Biochemist: The target is the DUF309 domain-containing protein from Marinococcus halophilus.

Target sequence: MYPDAYILFLVEFHSTRDYFECHEILEDHWKETPSGKRDPVWPGLIQIAVGLYHERRGNLTGASKCLRNAFSILEPLPLRLQELGLDAERLALRIQKQLDHLGEPYQDMNLPIMDSGLEAQCQHLCEKKNMRWLQASPLEDTDLVHKHVLRDRSDIVHERDKQLRIRAKQRRSRHP

Starting minibinder sequence: SDEELEELLYELIEELEEYLREEGISEETVEAGVDYLYSRARKHGKDADDLIYSFQLVAAIYI

In silico complex, binder last:
Amino acid sequence: MYPDAYILFLVEFHSTRDYFECHEILEDHWKETPSGKRDPVWPGLIQIAVGLYHERRGNLTGASKCLRNAFSILEPLPLRLQELGLDAERLALRIQKQLDHLGEPYQDMNLPIMDSGLEAQCQHLCEKKNMRWLQASPLEDTDLVHKHVLRDRSDIVHERDKQLRIRAKQRRSRHP
Amino acid sequence: SDEELEELLYELIEELEEYLREEGISEETVEAGVDYLYSRARKHGKDADDLIYSFQLVAAIYI
Repeated sequence: MYPDAYILFLVEFHSTRDYFECHEILEDHWKETPSGKRDPVWPGLIQIAVGLYHERRGNLTGASKCLRNAFSILEPLPLRLQELGLDAERLALRIQKQLDHLGEPYQDMNLPIMDSGLEAQCQHLCEKKNMRWLQASPLEDTDLVHKHVLRDRSDIVHERDKQLRIRAKQRRSRHP
Repeated sequence: SDEELEELLYELIEELEEYLREEGISEETVEAGVDYLYSRARKHGKDADDLIYSFQLVAAIYI
């Protein structure tokens, strides 16, 4: 049985191509496990999504760093990747291919799902959400490609300003 | 303690700002990254190693 977050990650990764959403999904899943017991496979998959996010937006330095990190994290985990229904050998080759072609026109990577039951679950969830499985990245969608900057941040800015005021007040109280 | 971890978070954010500036990242993107990390990395675990790793993982989308 696959975690719900993993299935949702696979669906977003292969349908909307919203790699910003992909990293949030798996980060939240990864953090649910207590410190010291966290599974490194999740950071590895996160780094793939983040690497593709950077490549698609033209940040080749960030793409290279994240994809190399993903390879390093995942390379010693072939059995864990197999437990997640992925072809570990093909995944390593696809990451390397992506790295080798950095600087060329962007092409999507698909994760090599080898469990047909997993793929069927992803397709079913796509149908329920009115998404298209294996859709190409909408490269013209500026809000998606640059989501890290263009998303509405007003509630986050208010929380940041609040925390900065609290920190400044605390520092004055500690050092009168 | 929670106070020590919060201070560490602010230090990590300040280091990220400096790093991004040295790499020539736009001020708009630096501001967006700072906002995001204040919001998201505060949901870290209970010790400094966990905070540092979680921070680096979250920050990767802004490098």

Structural biologist: All the structures and binding effects we discuss are computed predictions, not measurements.

Biochemist: What happens with E31D in the binder's second helix and D50M in its third?

Structural biologist: This mutant is predicted to bind much more weakly, so the starting sequence remains the working design. Binder E31 only grazes target R153 and R160, while D50 rests against target S35 and forms a salt bridge with R38. Methionine cannot replace that charge pair, but the mutant has no reliable modelled placement, so its contacts are unknown.

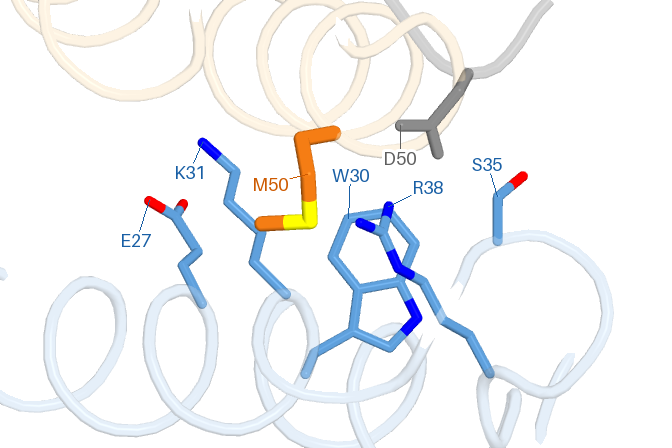
D50M, with the mutant laid onto the earlier design's pose, showing the old side chain in gray, the new one in orange and target E27, W30, K31, S35 and R38 in blue. These views use one predicted model apiece and draw its polar contacts as dashes; the discussion ignores those that don't recur across predictions.

Biochemist: What about E23Q in the first helix and I25K in the following loop?

Structural biologist: Computed binding goes up, and this becomes the working design. Neither old side chain has a steady target partner, and afterward only K25 brushes target N59. Elsewhere, binder K43 and H44 gain polar contacts with target D28, and binder Y10 meets target L164, though some other packing is lost. Any benefit seems indirect.

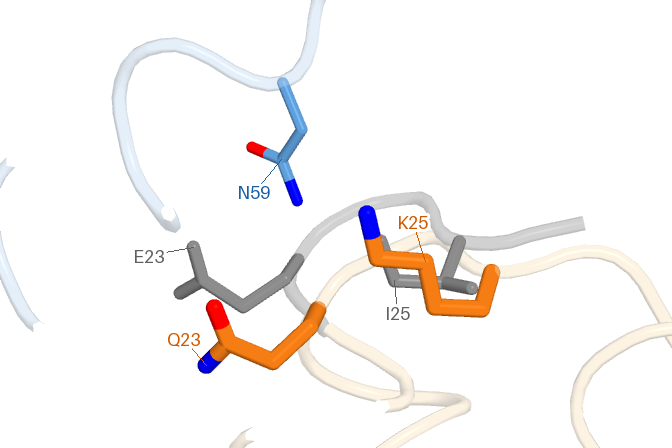
I25K and E23Q, shown with target N59.

Biochemist: How does E3D in the first helix fare with S54Q in the third?

Structural biologist: The mutant is expected to be a weaker binder. Shortening binder residue 3 loses its salt bridge with target R174. Binder Q54 keeps serine's hydrogen bond to target K31 and adds one to E27. That addition may not repay the lost bridge or the cost of ordering a longer side chain.

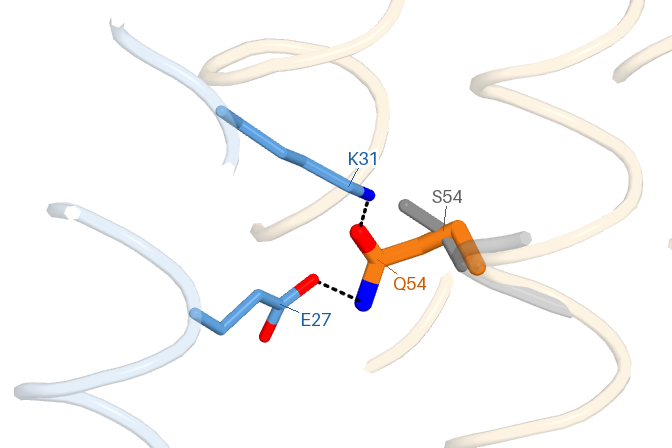
S54Q, shown with target E27 and K31.

Biochemist: And two phenylalanines, Y10F in the first helix and I61F in the third?

Structural biologist: That pair is predicted to bind worse. Binder residue 10 stays against target R167 but leaves L164. Binder F61 occupies isoleucine's site against target F20, H23 and V50 and also reaches Y53, but loses a backbone hydrogen bond to target H54. The ring may be bulky enough to displace the backbone.

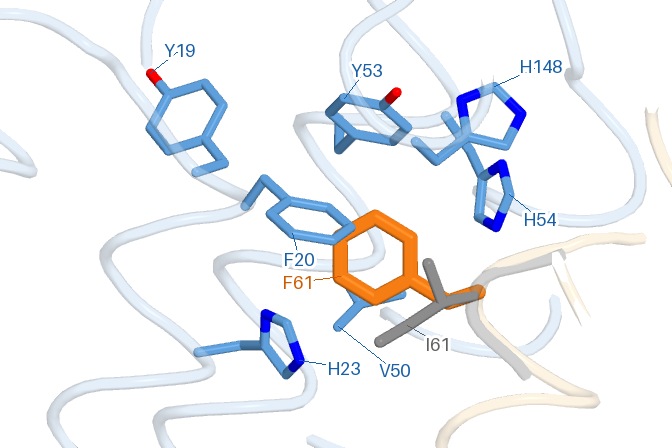
I61F among target F20, H23, V50, Y53 and H54.

Biochemist: What do D47S, in the loop before the third helix, and Y53D, within that helix, do?

Structural biologist: This mutant is predicted to bind more tightly, and both substitutions carry forward. Binder D53 keeps tyrosine's contact with target W30 and adds a salt bridge to R38. Residue 47 goes from having no steady partner to skimming target S35. An acid beside the arginine is a plausible explanation, though neither change is tested alone.

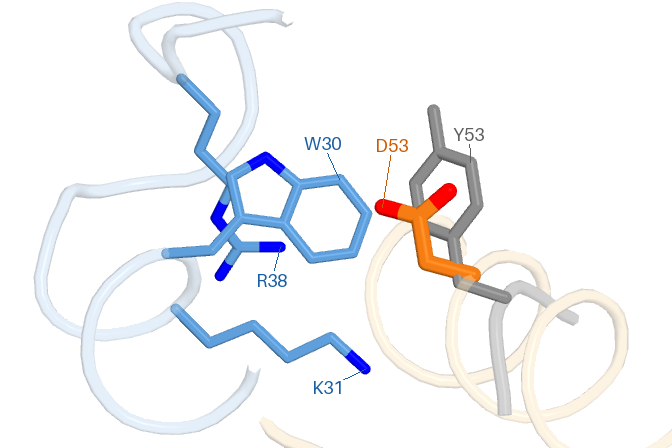
Y53D, shown with target W30, K31 and R38.

Biochemist: How about Y10L in the first helix with A32K in the second?

Structural biologist: Computed binding goes down. Binder Y10 lies against target L164 and R167 and hydrogen bonds to the arginine, whereas leucine holds neither. Binder K32 retains alanine's contact with target V149 and adds a hydrogen bond to its backbone. Losing tyrosine's reach and hydroxyl may outweigh that gain.

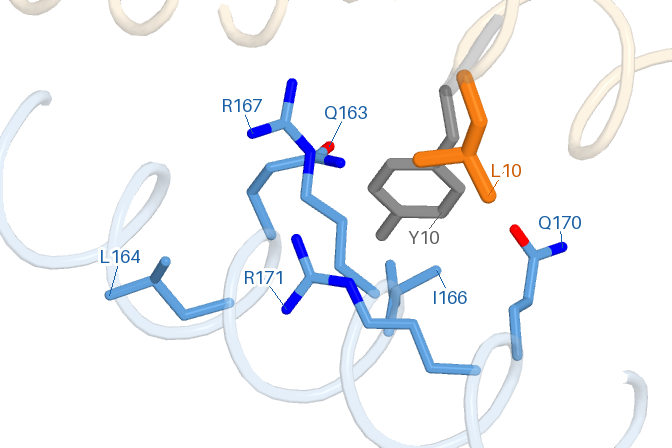
Y10L, shown with target Q163, L164, R167 and R171.

Biochemist: What follows from L9W in the first helix and I63Q at the binder's C terminus?

Structural biologist: Predicted binding is about the same, and the working design stays. Binder position 9 has no lasting target contact with either side chain. Q63, like isoleucine, touches target G62 and hydrogen bonds through its backbone to N59, but the backbone bond to target R57 disappears.

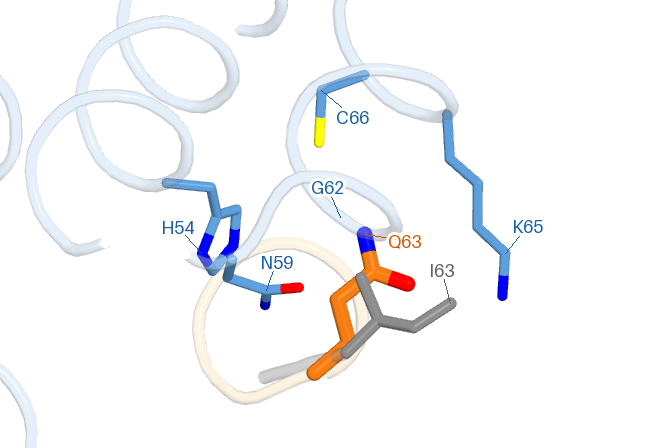
I63Q, shown with target H54, N59 and G62.

Biochemist: And E11D in the first helix with H44E in the second?

Structural biologist: The mutant is expected to be a much weaker binder. Binder E11 has a salt bridge with target R171, while the shorter aspartate only grazes R167. Binder H44 hydrogen bonds to target D28; glutamate instead pairs with target K31 but sits close to the acidic E27 and D28. Both repulsion and the lost bridge could contribute.

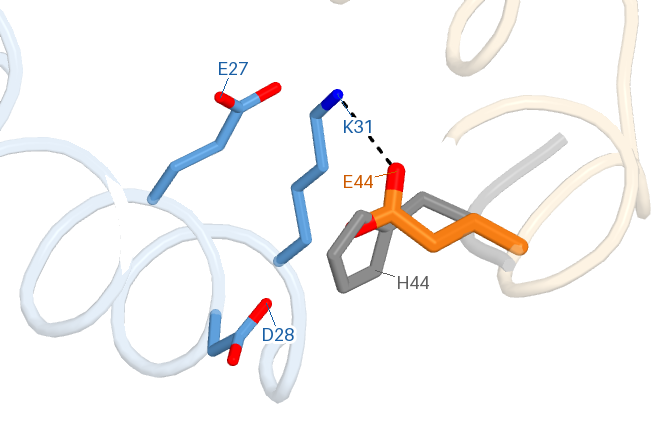
H44E beside target E27, D28 and K31.

Biochemist: What if the terminal I63Q comes with S54T in the third helix?

Structural biologist: That combination is predicted to bind better and becomes the working design. Binder T54 preserves serine's hydrogen bond to target K31. Q63 keeps the contact with target G62 and the backbone bonds to R57 and N59, and now also leans on H54. Since I63Q with L9W makes little difference, the gain may come from threonine or from the pairing.

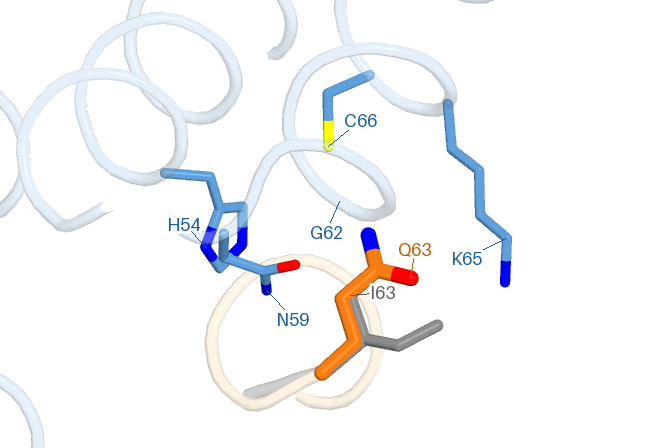
I63Q, shown with target H54, N59, G62, K65 and C66.

Biochemist: How do R40K in the second helix and A60L in the third compare?

Structural biologist: The mutant is predicted to bind more weakly. Binder R40 forms salt bridges with target E24, E27 and D28, but lysine misses E24, perhaps because it lacks arginine's broad charged group. Binder L60 keeps alanine's backbone bond to target H54 and adds packing against Q47, K65 and C66, without a net benefit for the pair.

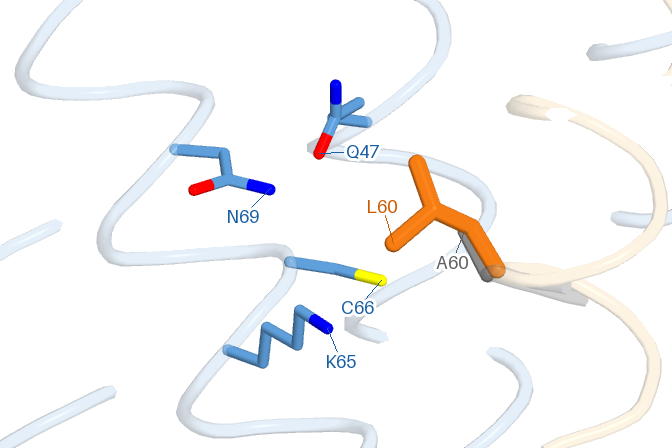
A60L among target Q47, K65, C66 and N69.

Biochemist: What about R40Y, with Q63I restoring the original terminus?

Structural biologist: Computed binding goes down sharply. Binder Y40 packs and hydrogen bonds at target E27 and D28, but a neutral ring cannot supply arginine's salt bridges. Binder I63 retains only the backbone bond to target N59, letting go of H54, R57 and G62. Both sites plausibly share the loss.

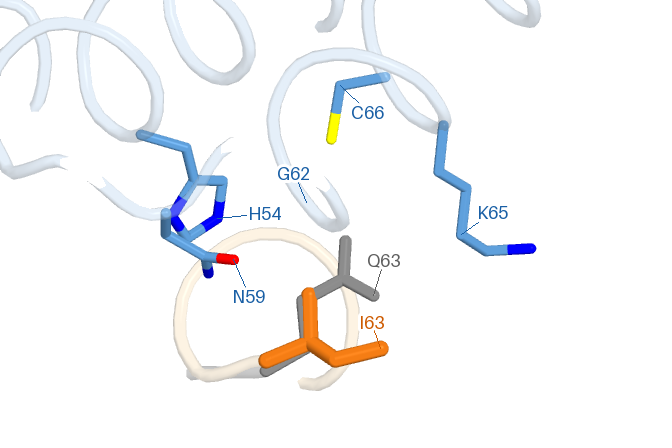
Q63I, shown with target H54, N59 and G62.

Biochemist: Suppose the second helix takes two aromatic residues, E31Y and A32F.

Structural biologist: This mutant is predicted to bind far worse. Binder residue 31 shifts from target R160 to D161, and residue 32 exchanges target R153 for R151 while keeping V149. Nearby, binder D35 loses its salt bridge to target R153, and binder T29 and Y36 lose some packing. The rings may disturb how the helix sits.

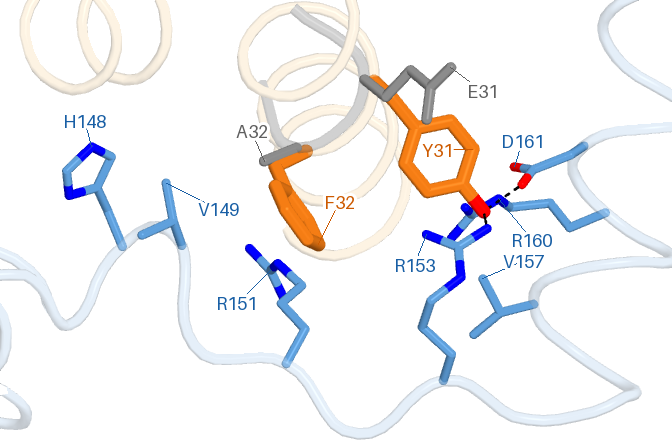
A32F and E31Y, shown with target V149, R151, R153, R160 and D161.

Biochemist: And A32V with V34T in that same helix?

Structural biologist: It is expected to be a weaker binder. Binder residue 32 keeps target R153 but loses V149, which binder T29 also leaves. T34 hydrogen bonds to target R160 where valine simply rests against it. Alanine may fit position 32 because it is small, and it also favors helices more than valine does.

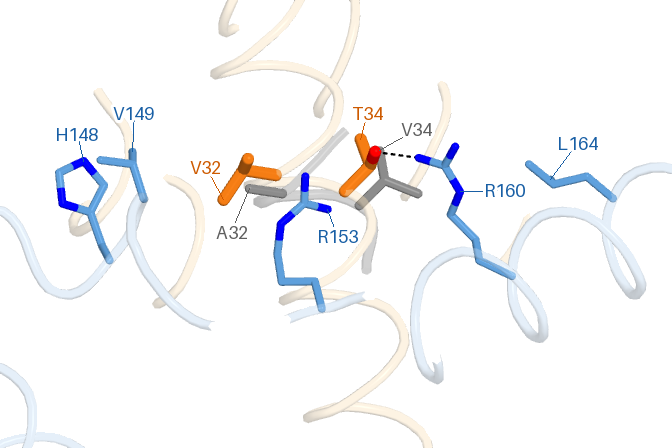
A32V and V34T, shown with target V149, R153 and R160.

Biochemist: What is the result of E7Q in the first helix and R40V in the second?

Structural biologist: Computed binding drops a long way. Binder Q7 hydrogen bonds to target R167, which glutamate only skims. V40, however, scarcely reaches target E27 and K31, and arginine's salt bridges are gone. As with lysine and tyrosine, poorer pairing with the target's acidic patch is a likely cost.

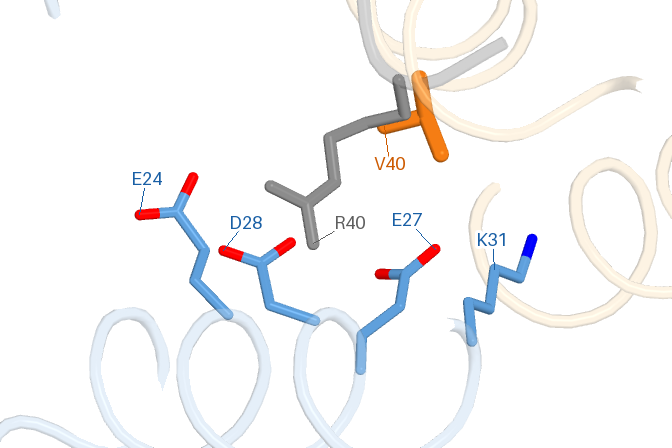
R40V, shown with target E24, E27, D28 and K31.

Biochemist: How does I61E in the third helix do alongside the terminal Q63M?

Structural biologist: The mutant is predicted to bind much more weakly. Binder E61 still contacts target F20, H23 and V50 and even adds a hydrogen bond to H23, but drawing a charge out of water into this largely nonpolar site is probably costly. Binder M63 keeps its backbone bonds and trades target H54 for K65.

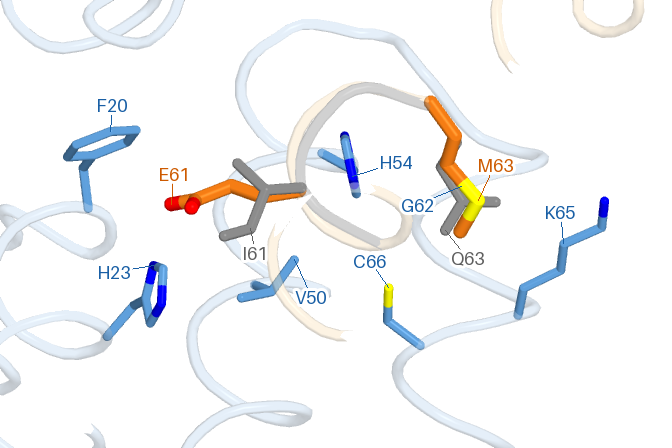
I61E and Q63M, shown with target F20, H23, V50, H54, G62 and K65.

Biochemist: What about turning acids into amides, with E31Q in the second helix and D50N in the third?

Structural biologist: Computed binding is essentially unchanged, so neither is adopted. Binder Q31 lies against target R160 as glutamate does, and N50 replaces the salt bridge to target R38 with a hydrogen bond. These positions apparently can do without a charge when size and polarity are preserved.

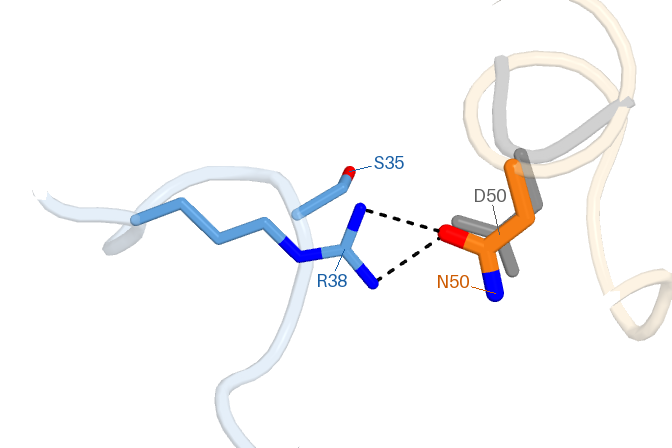
D50N, shown with target S35 and R38.

Biochemist: And D50H with I61Y, both in the third helix?

Structural biologist: That mutant is predicted to bind much worse. Binder H50 gives up the bridge to target R38 and rests against K31. Y61 keeps isoleucine's packing, reaches target Y53 and hydrogen bonds to the backbone of target Y19. Like phenylalanine, though, it loses the backbone bond to target H54, again suggesting that a ring fits awkwardly.

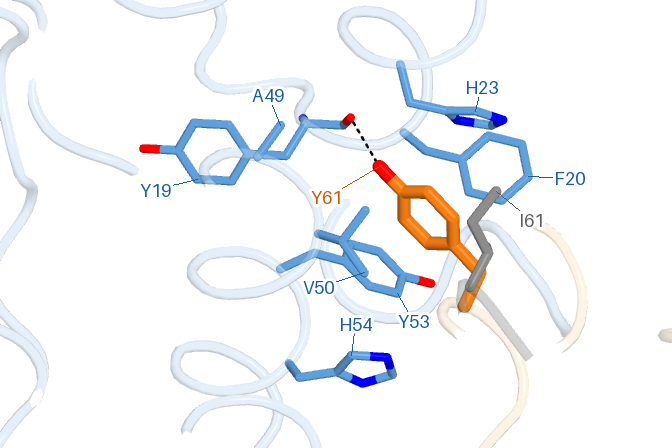
I61Y among target Y19, F20, H23, V50, Y53 and H54.

Biochemist: What happens when H44E in the second helix accompanies I61M?

Structural biologist: Computed binding goes down steeply. Binder M61 preserves isoleucine's contacts and adds target Y53, so its contacts reveal no obvious defect. Binder E44 again exchanges histidine's hydrogen bond for a bridge to target K31, close to the negative E27 and D28. Repulsion fits both H44E mutants, although each carries another substitution.

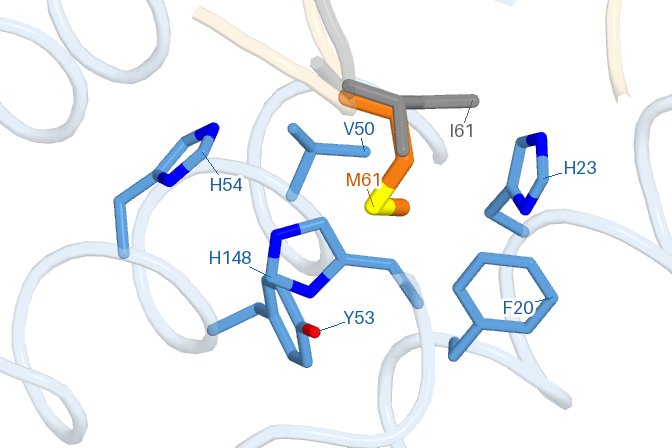
I61M among target F20, H23, V50, Y53 and H54.

Biochemist: How about E11L in the first helix and D35W in the second?

Structural biologist: The mutant is expected to be a weaker binder. In this comparison, binder position 11 has no steady partner before or after. Binder D35 bridges target R153 and R160; tryptophan lies across target I156, E159, R160 and Q163 but forms neither salt bridge. A broad ring seems a poor exchange for an acid between arginines.

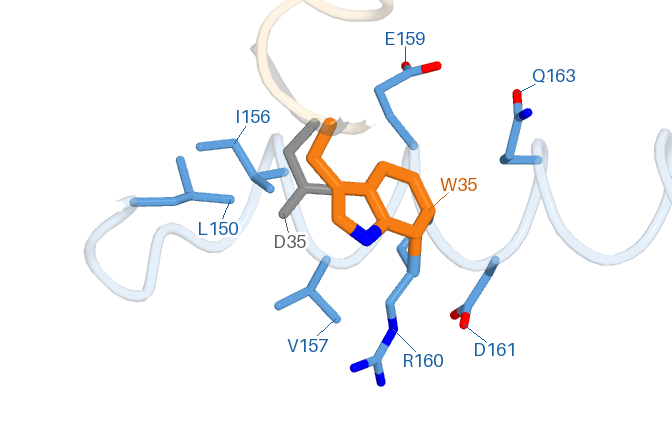
D35W, shown with target I156, E159, R160 and Q163.

Biochemist: Which design comes out best overall?

Structural biologist: The working design carrying E23Q, I25K, D47S, Y53D, S54T and I63Q, which is predicted to bind far more tightly than the start, with a confidently modelled interface.

Its sequence: SDEELEELLYELIEELEEYLREQGKSEETVEAGVDYLYSRARKHGKSADDLIDTFQLVAAIYQ

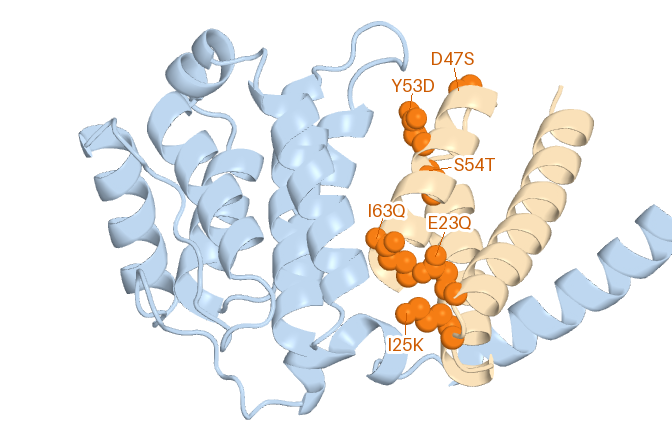
The whole final complex, with the target in pale blue, the binder in pale orange and side chains that differ from the start as orange spheres.

Biochemist: So what does this target want from a binder?

Structural biologist: The substitutions come in pairs, so individual preferences are inferences, but the predictions favor matched charges along the second helix. That means aspartate at binder 35 for target R153 and R160, arginine at 40 for target E24, E27 and D28, and binder K43 and H44 beside target D28. They also favor a small alanine at binder 32. Binder Y36 contacts target F20, H23, E24 and R151, though no mutant tests it.

In the third helix, they favor aspartate or asparagine at binder 50 and aspartate at 53 for target R38, a small hydroxyl side chain at 54 for target K31, and isoleucine at 61 against target F20, H23 and V50. Binder Q63, with backbone bonds to target R57 and N59, and binder Y10, against target L164 and R167, extend the interface.

The predictions argue against an acid at binder 44, replacing arginine at 40, enlarging 32, or putting a ring or a negative charge at 61. New contacts seldom appear to compensate when they cost the existing charge pairs or backbone hydrogen bonds.